Q: The target is a CinA C-terminal domain-containing protein from unclassified Candidatus Omnitrophota: MLKEKKALEILSKRGLTLAIAESCTGGELANRITNIPGSSQVFLLGIIAYSNQAKNRLLKIPKSVIQAKGAVSYETVKLLAVNIAKLSGAAIGMAITGIAGPTGGSKAKPIGTVLIALASDKKAIAQIFHFSGNRLQIKRMASEKALDMLLKFIG

The starting binder is a nanobody, numbered sequentially along its chain: DVQLVESGGGLVQAGGSLRLSCAASGFIYGIGYMYWGRQAPGKGREWVSGINYNGSNTAYASSVKGRFTISRDNAKNTLYLQMNNLKPEDTALYYCVKPKRNFGRFVPFEGSNFYWGQGTQVTVSS

Predicted structure:
């Protein structure tokens, strides 16, 4: 069974809804979710907050947080997850930000660095991952890992 | 800020019809479930009808099923209740109701937090 199908079945049984904020994955995670018929019962909306300005203006991430910690950070990804849930009224918010390459990496945050967060009324978690591969491979692995995290979060 | 403003109530003879409207603002209307509730004089608040985000699924209290029809216009952020064959026991203050969190199923008014409008009075004379 596809991970996205399993996640939607669990969420539907529990009456829980989901919203997603994506950056480096470019909508790939939302696309996997929406490939499953009936996903609209569970999945309320997705936002591709691809620029820092979009994160600030649409998802209310303070400019100071982005300046101090960067867009690819625990602080930013947690706020993205919390705020997509608030905006949509979803029970669960999920967010992804990272560096897919081939440029944009640094010594502290090399290419393949990805932060994924999940938030609900009860808790918020964030995890950092370091993927290897080309740009498309990193995007695919980030989307796959986000589904793993979602399944664990709701399991 | 969430705003729910009901209209369309009034005095009507038994057997008559009324159409209630609810203008909604301050939230993303088209992604959530909406409800009508009512409160008869001296009674508690009663669940009347619910509708999912796109109108494909509806539910009704047994006392109104077959007589009342819930609908929505997501382009206008408006919820409707068509009430036909009205009876004196339908006399109540009718409320537009929105859960504070969006659920993927119909929920009862107990055990969940809701926004309620100011209400519109429906009075059915015999």
């Amino acid at each position: 069974m596809l991970k996205e199908k399993k996640a939607l079945e669990i969420l539907s049984k529990r009456g829980l809804t989901l919203a997603i904020a994506e950056s480096c994955t470019g909508g790939e995670l939302a696309n996997r979710i929406t490939n499953i018929p009936g996903s609209s019962q569970v999945f309320l909306l997705g936002i591709i907050a691809y620029s820092n300005q979009a994160k600030n203006r649409l998802l209310k991430i303070p400019k100071s947080v982005i300046q101090a910690k960067g867009a690819v950070s625990y602080e930013t990804v947690k706020l993205l997850a919390v705020n997509i849930a608030k905006l949509s009224g979803a029970a669960i918010g999920m967010a992804i930000t990272g560096i897919a390459g081939p440029t944009g990496g640094s010594k502290a945050k090399p290419i393949g660095t990805v932060l994924i967060a999940l938030a609900s009324d009860k808790k918020a978690i964030a995890q950092i991952f370091h993927f290897s591969g080309n740009r498309l491979q990193i995007k695919r692995m980030a989307s796959e890992k986000a589904l793993d995290m979602l399944l664990k979060f709701i399991g | 800020d969430v705003q729910l403003v009901e209209s369309g109530g009034g005095l009507v003879q038994a057997g008559g019809s009324l159409r209630l409207s609810c203008a909604a603002s301050g939230f993303i209307y088209g992604i959530g479930y909406m409800y009508w509730g009512r409160q008869a004089p001296g009674k508690g608040r009663e669940w009347v009808s619910g509708i999912n985000y796109n109108g494909s699924n509806t539910a009704y209290a047994s006392s109104v099923k077959g007589r009342f029809t819930i609908s929505r216009d997501n382009a206008k952020n408006t919820l409707y209740l068509q009430m036909n064959n009205l009876k004196p026991e339908d006399t109540a203050l009718y409320y537009c109701v929105k859960p504070k969190r969006n659920f993927g199923r119909f929920v009862p008014f107990e055990g969940s937090n809701f926004y309620w409008g100011q209400g519109t009075q429906v009075t059915v004379s015999s």

All structures and effects of substitutions are computed predictions, not measurements.

The first candidate is G104Q, in the binder's CDR3 loop. Does it improve binding over the start?

A: No, predicted binding declines. Neither version has a reliable placement on the target, so contacts cannot explain why. The start remains the working design.

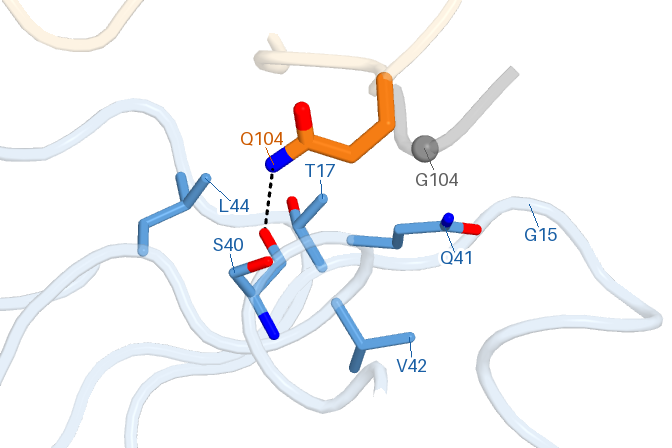
Binder substitution G104Q, with the old residue in gray, the new in orange, and target residues including G15, T17 and Q41 in blue. Dashes in these pictures mark polar contacts in a single prediction; the description keeps to bonds found in a majority of the models.

Q: R101P and R105K replace CDR3 arginines with no established contacts. Is the pair neutral for binding?

A: No, it is predicted to be detrimental and is dropped. The binder still has no dependable pose, and the two effects cannot be separated.

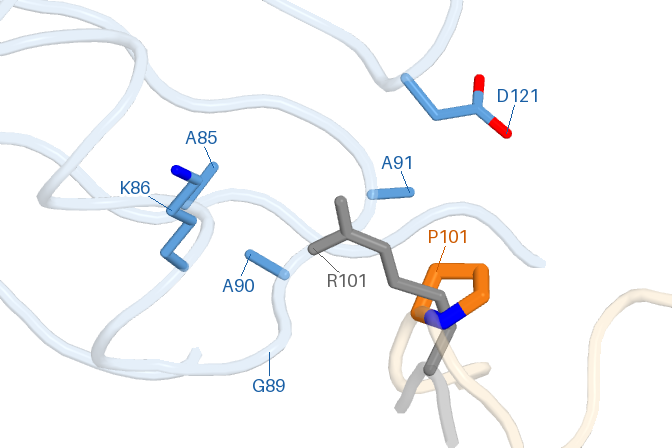
R101P, shown with target G89, A90 and A91.

Q: Does R101V, changing only the first of those arginines, favour or disfavour binding?

A: It favours predicted binding and enters the working design. The binder now takes a defined position, with V101 against target A91. A compact nonpolar side chain probably suits that spot better than a long, charged one.

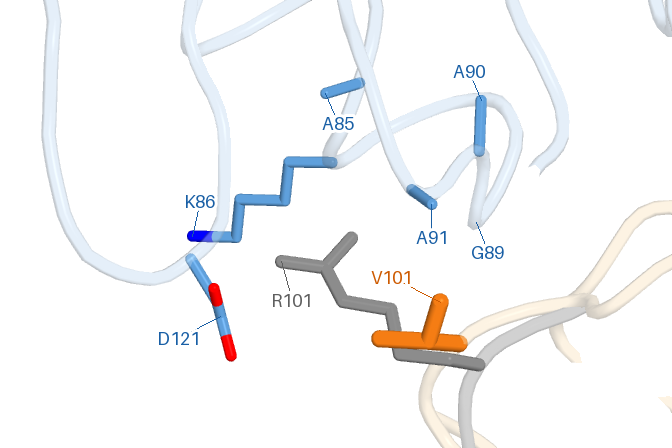
R101V, shown with target G89, A90 and A91.

Q: In CDR1, I28 grazes target L45 and L87, while I31 rests on target L44 and S88. What happens to affinity with I28M and I31D?

A: Predicted affinity falls sharply, and both isoleucines stay. The pose becomes uncertain. Placing a charged aspartate beside target L44 is a plausible cost, though the methionine may contribute.

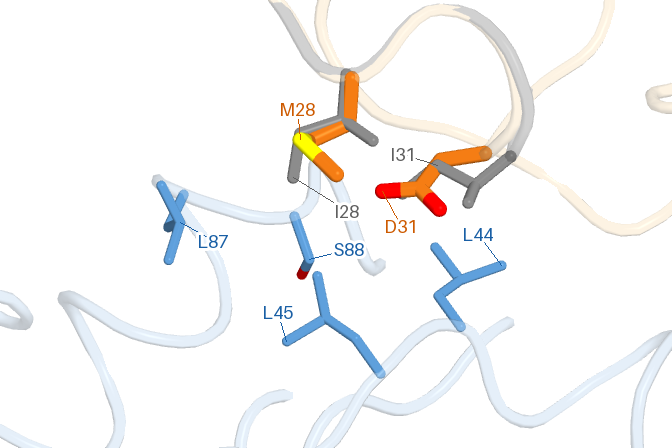
I28M and I31D, overlaid on the earlier pose with target L44, L45, L87 and S88.

Q: Binder V101 sits against target A91, and binder F103 brushes target G15, L16 and T17. Would V101T with F103R disrupt binding?

A: Yes, modelled binding is disrupted, so the pair is set aside. No clear pose remains. Both substitutions make nonpolar side chains more polar, and either could be responsible.

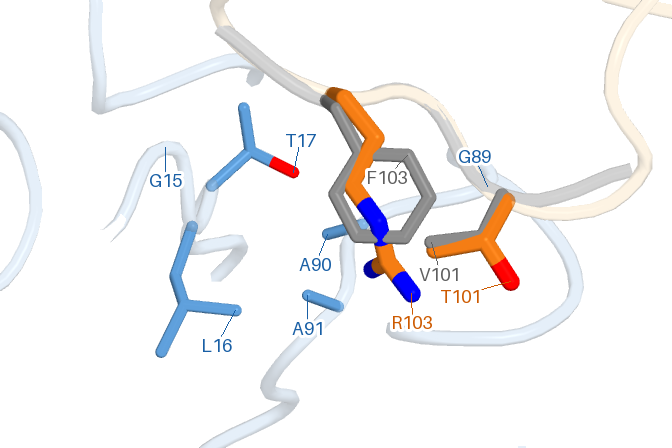
V101T and F103R, shown with target G15, L16, T17 and A91.

Q: Binder N102 hydrogen-bonds through its backbone to target T17 and the backbone of G89. Its side chain bonds to the target's S88 backbone, and it lies against target L44 and G89. Is N102P, together with F103Y at the lightly touching position next door, a gain or a loss?

A: Seemingly a large loss in the predictions, and the working design stands. The candidate has no trustworthy placement. Proline lacks both a backbone NH and asparagine's amide, so it could undo that bonding, although this pair does not isolate it.

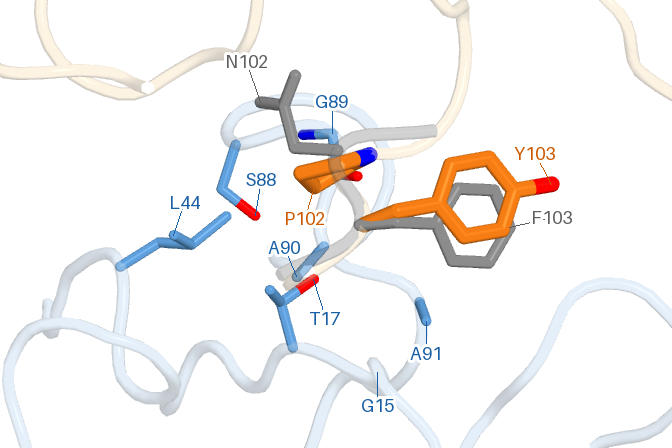
N102P and F103Y, overlaid on the earlier pose with target G15, T17, S88 and G89.

Q: Binder G104 shares a backbone-to-backbone hydrogen bond with target G15. Does G104I improve on the working design?

A: No, predicted binding declines steeply, so glycine stays. The binder loses its defined position. This version of the loop may accommodate a bulky, branched residue poorly, but there are no contacts to confirm that.

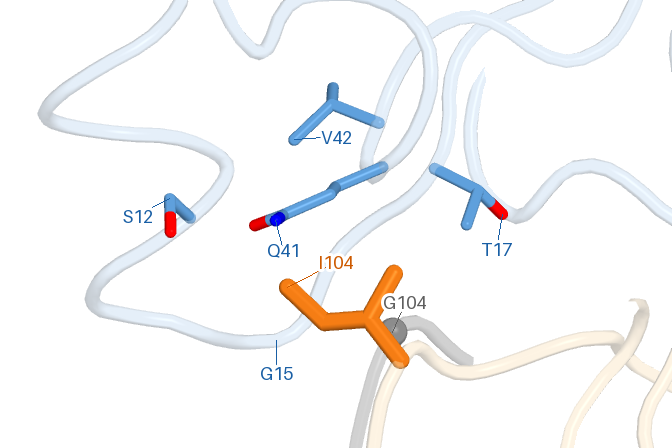
G104I, shown with target S12, G15 and T17.

Q: Binder F103 only skims target G15, L16 and T17. Is F103N a neutral change?

A: No, it is predicted to be strongly detrimental and is discarded. No reliable pose survives. Such light contacts hardly explain so large a loss; perhaps the aromatic ring helps shape CDR3.

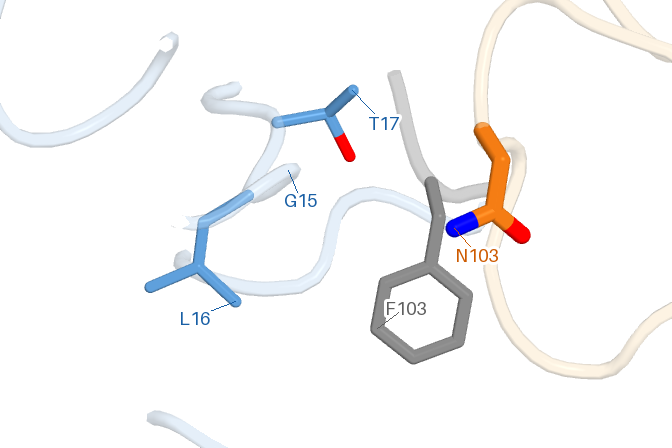
F103N, shown with target G15, L16 and T17.

Q: The next candidate combines I31L, where isoleucine lies against target L44 and S88, with F103Y, where phenylalanine skims target G15 to T17. Does it favour or disfavour binding?

A: It favours binding in the predictions, and both substitutions are carried forward. L31 rests on target S88, while Y103 lightly touches target G15 and T17. The pair preserves nonpolar and aromatic character, but the contacts do not explain the gain or show which substitution supplies it.

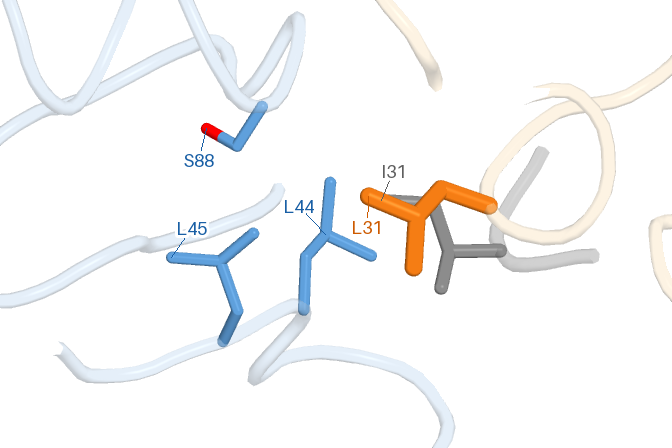
I31L, shown with target L44, L45 and S88.

Q: In CDR3, K100 just reaches target G89, and N102 hydrogen-bonds to target T17, S88 and G89. What happens to affinity with K100H and N102S?

A: Computed affinity falls a long way, and neither is kept. The placement becomes unreliable. Serine may be too short to replace asparagine's bond to the target's S88 backbone, and the histidine could add its own cost.

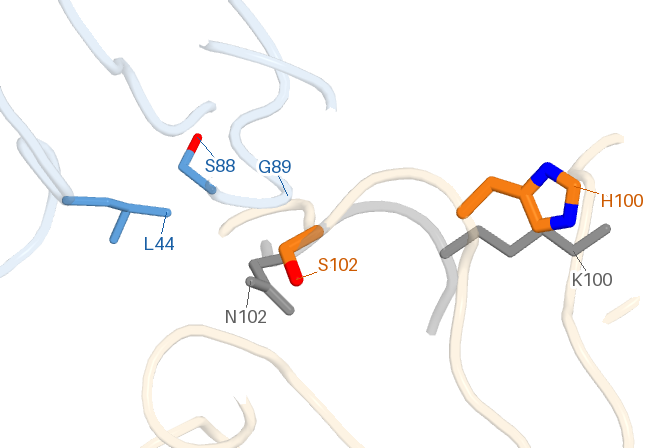
K100H and N102S, shown with target L44, S88 and G89.

Q: With L31 and Y103 in the binder, G104 still bonds to the backbone of target G15. Would G104I disrupt binding in this setting?

A: Yes, binding is expected to weaken, so glycine stays again. This time there is a pose: I104 keeps the backbone bond and presses against target S12 and G15, while binder R105 loses its packing against G15. The added bulk may gain contact at its neighbour's expense.

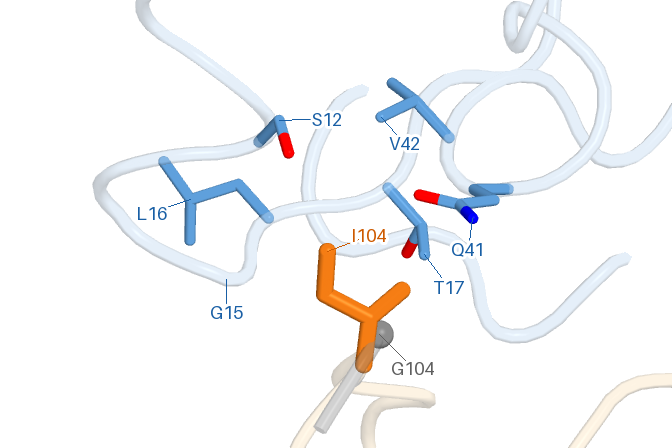
G104I, shown with target S12, G15, L16 and T17.

Q: Y53, in CDR2, makes glancing contact with target S40. Is Y53V, combined with G104S at the glycine bonded to target G15, a gain or a loss?

A: Seemingly a gain, as predicted, and both join the working design. V53 has no persistent target contact. S104 keeps the backbone bond, lies against target G15, and adds side-chain hydrogen bonds to the target backbone at G15 and L16. Binder L31 also picks up target L44. A small hydroxyl suits exposed loop backbone, which may explain the gain, though neither substitution is tested alone.

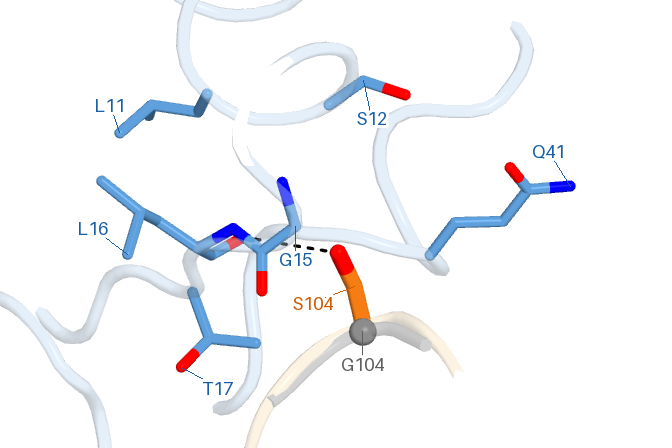
G104S, shown with target G15, L16 and T17.

Q: Binder V53 has no lasting partner on the target. Does V53R improve binding over the working design?

A: Yes, predicted binding improves, and arginine is kept. R53 hydrogen-bonds to the backbone of target Q41 and lies against target L44. Its length probably spans a gap that valine cannot, offering a hydrocarbon stem for packing and a tip that donates hydrogen bonds.

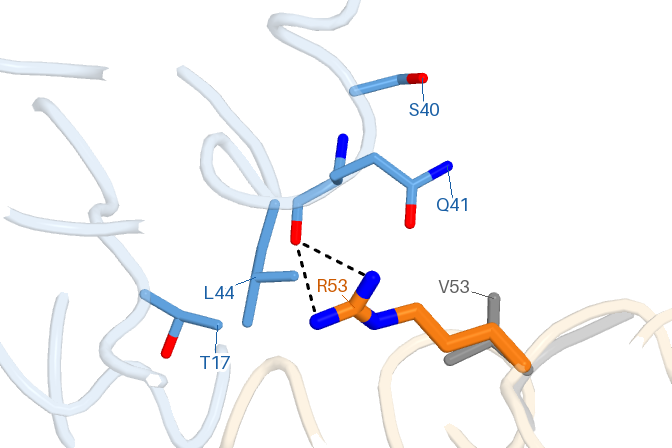
V53R, shown with target S40, Q41 and L44.

Q: Binder S104 bonds to the target backbone at G15 and L16, while F114, later in CDR3, has no consistent target contact. Is S104I with F114A neutral?

A: No, the pair is predicted to be detrimental and is dropped. I104 keeps the backbone bond to target G15 and packs against S12 and G15, but the hydroxyl's bonds are gone. A114 makes no steady contact. Binder R53 loses its packing on target L44, and binder R105 trades packing on target G15 for a bond to the target's S12 backbone. These shifts may account for the loss, or removing F114 may unsettle the loop.

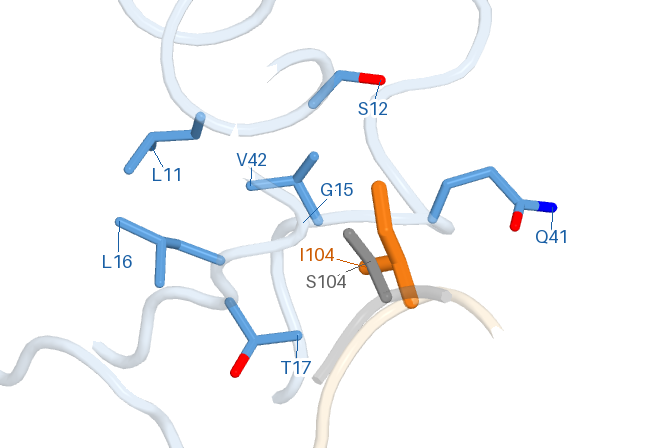
S104I, shown with target S12, G15 and L16.

Q: Another candidate pairs S104I, replacing the same hydrogen-bonding serine, with Y29F, at a CDR1 position lacking steady target contact. Does it favour or disfavour binding?

A: It does neither in the predictions, so the working design is unchanged. F29 finds no regular partner, and I104 again meets target S12 and G15. Binder I28 and R53 lose their packing on target L87 and L44 respectively, and binder R105 loses a bond to the target's K13 backbone. Isoleucine's packing or Y29F may compensate; the contacts do not settle it.

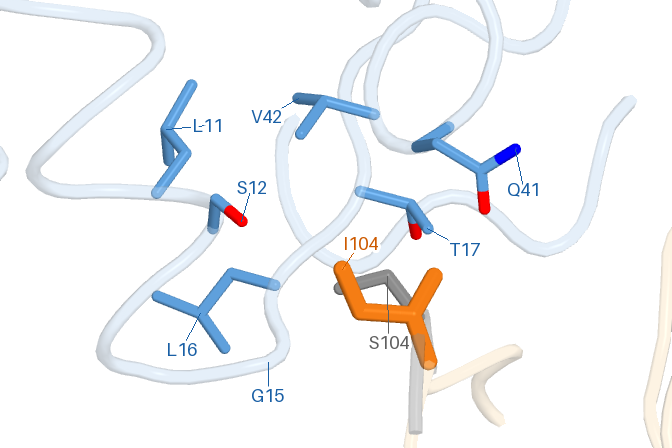
S104I, shown with target S12, G15, L16 and T17.

Q: Binder I28 rests on target L87, and binder N102 bonds to target T17, S88 and G89. What happens to affinity with I28L and N102S?

A: Predicted affinity falls sharply, and the pair is rejected. L28 still meets target L87. S102 retains the backbone's bonds to target T17 and G89, but loses the bond to S88 and the packing on G89. Binder S104 also loses its bond to target L16. The weakened CDR3 network is a likely contributor.

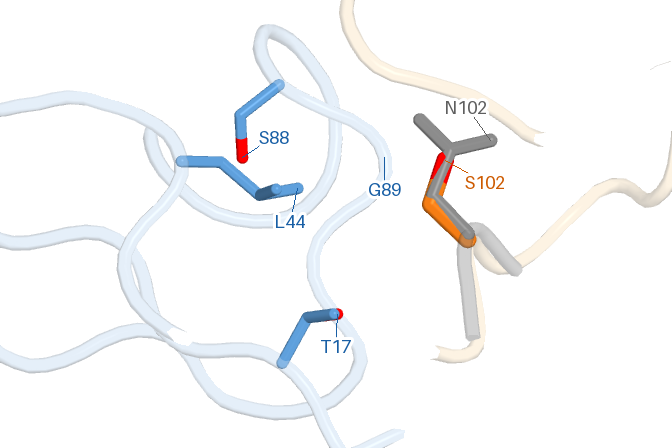
N102S, shown with target T17, L44, S88 and G89.

Q: Would N102S alone, replacing that asparagine bonded to target T17, S88 and G89, disrupt binding?

A: Yes, modelled binding is disrupted, so asparagine stays. S102 again keeps its backbone bonds while losing the bond to target S88 and the packing on G89. Binder S104 swaps its side-chain bonds to target G15 and L16 for one to the target's Q41 backbone. Asparagine's reach therefore seems to matter both locally and for positioning the loop. The larger drop with I28L suggests that substitution carries its own cost alongside serine.

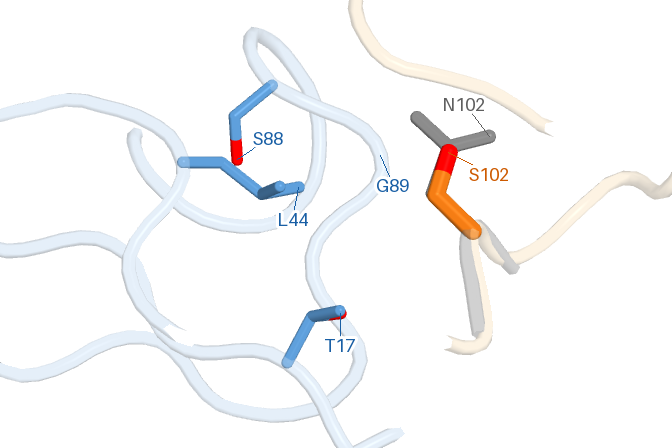
N102S, shown with target T17, L44, S88 and G89.

Q: Which design comes out best overall?

A: The working design carrying I31L, Y53R, R101V, F103Y and G104S. It is predicted to bind far better than the start, with moderate confidence in its interface: DVQLVESGGGLVQAGGSLRLSCAASGFIYGLGYMYWGRQAPGKGREWVSGINRNGSNTAYASSVKGRFTISRDNAKNTLYLQMNNLKPEDTALYYCVKPKVNYSRFVPFEGSNFYWGQGTQVTVSS

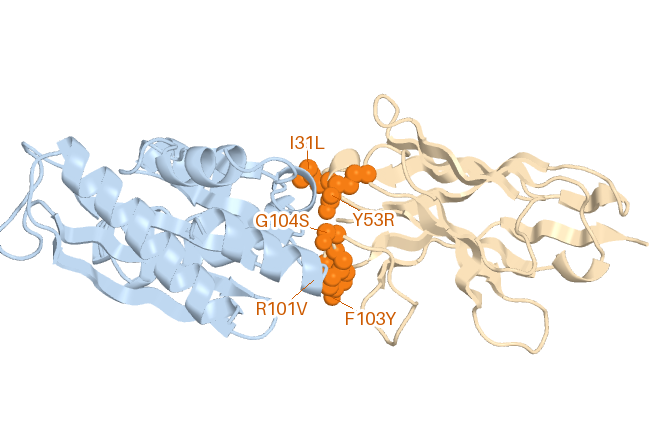
The whole final complex, with the target pale blue, the binder pale orange, and side chains that differ from the start as orange spheres.

Q: What does this target want from a binder?

A: The predictions favour hydrogen bonds to exposed target backbone, flanked by nonpolar packing. CDR3 carries most of this. It does best with compact, nonpolar V101 against target A91, the amide of N102 reaching target S88, and an aromatic residue at 103, where tyrosine ends up against target L16. Small, polar S104 bonds to target G15 and L16, while binder R105 bonds to the target backbone at K13 and R14.

Around that core, the predictions favour a long hydrogen-bond donor at binder position 53, reaching target Q41 and L44, and aliphatic side chains in CDR1, with I28 on target L87 and L31 on target L44 and S88.

They disfavour arginine at binder position 101, shortening N102 to serine, and replacing the ring at 103 with a polar side chain. Isoleucine at 104 appears in no improved candidate, although one breaks even. Proline at 101 or 102 and aspartate at 31 also look risky, but that evidence comes only from paired substitutions.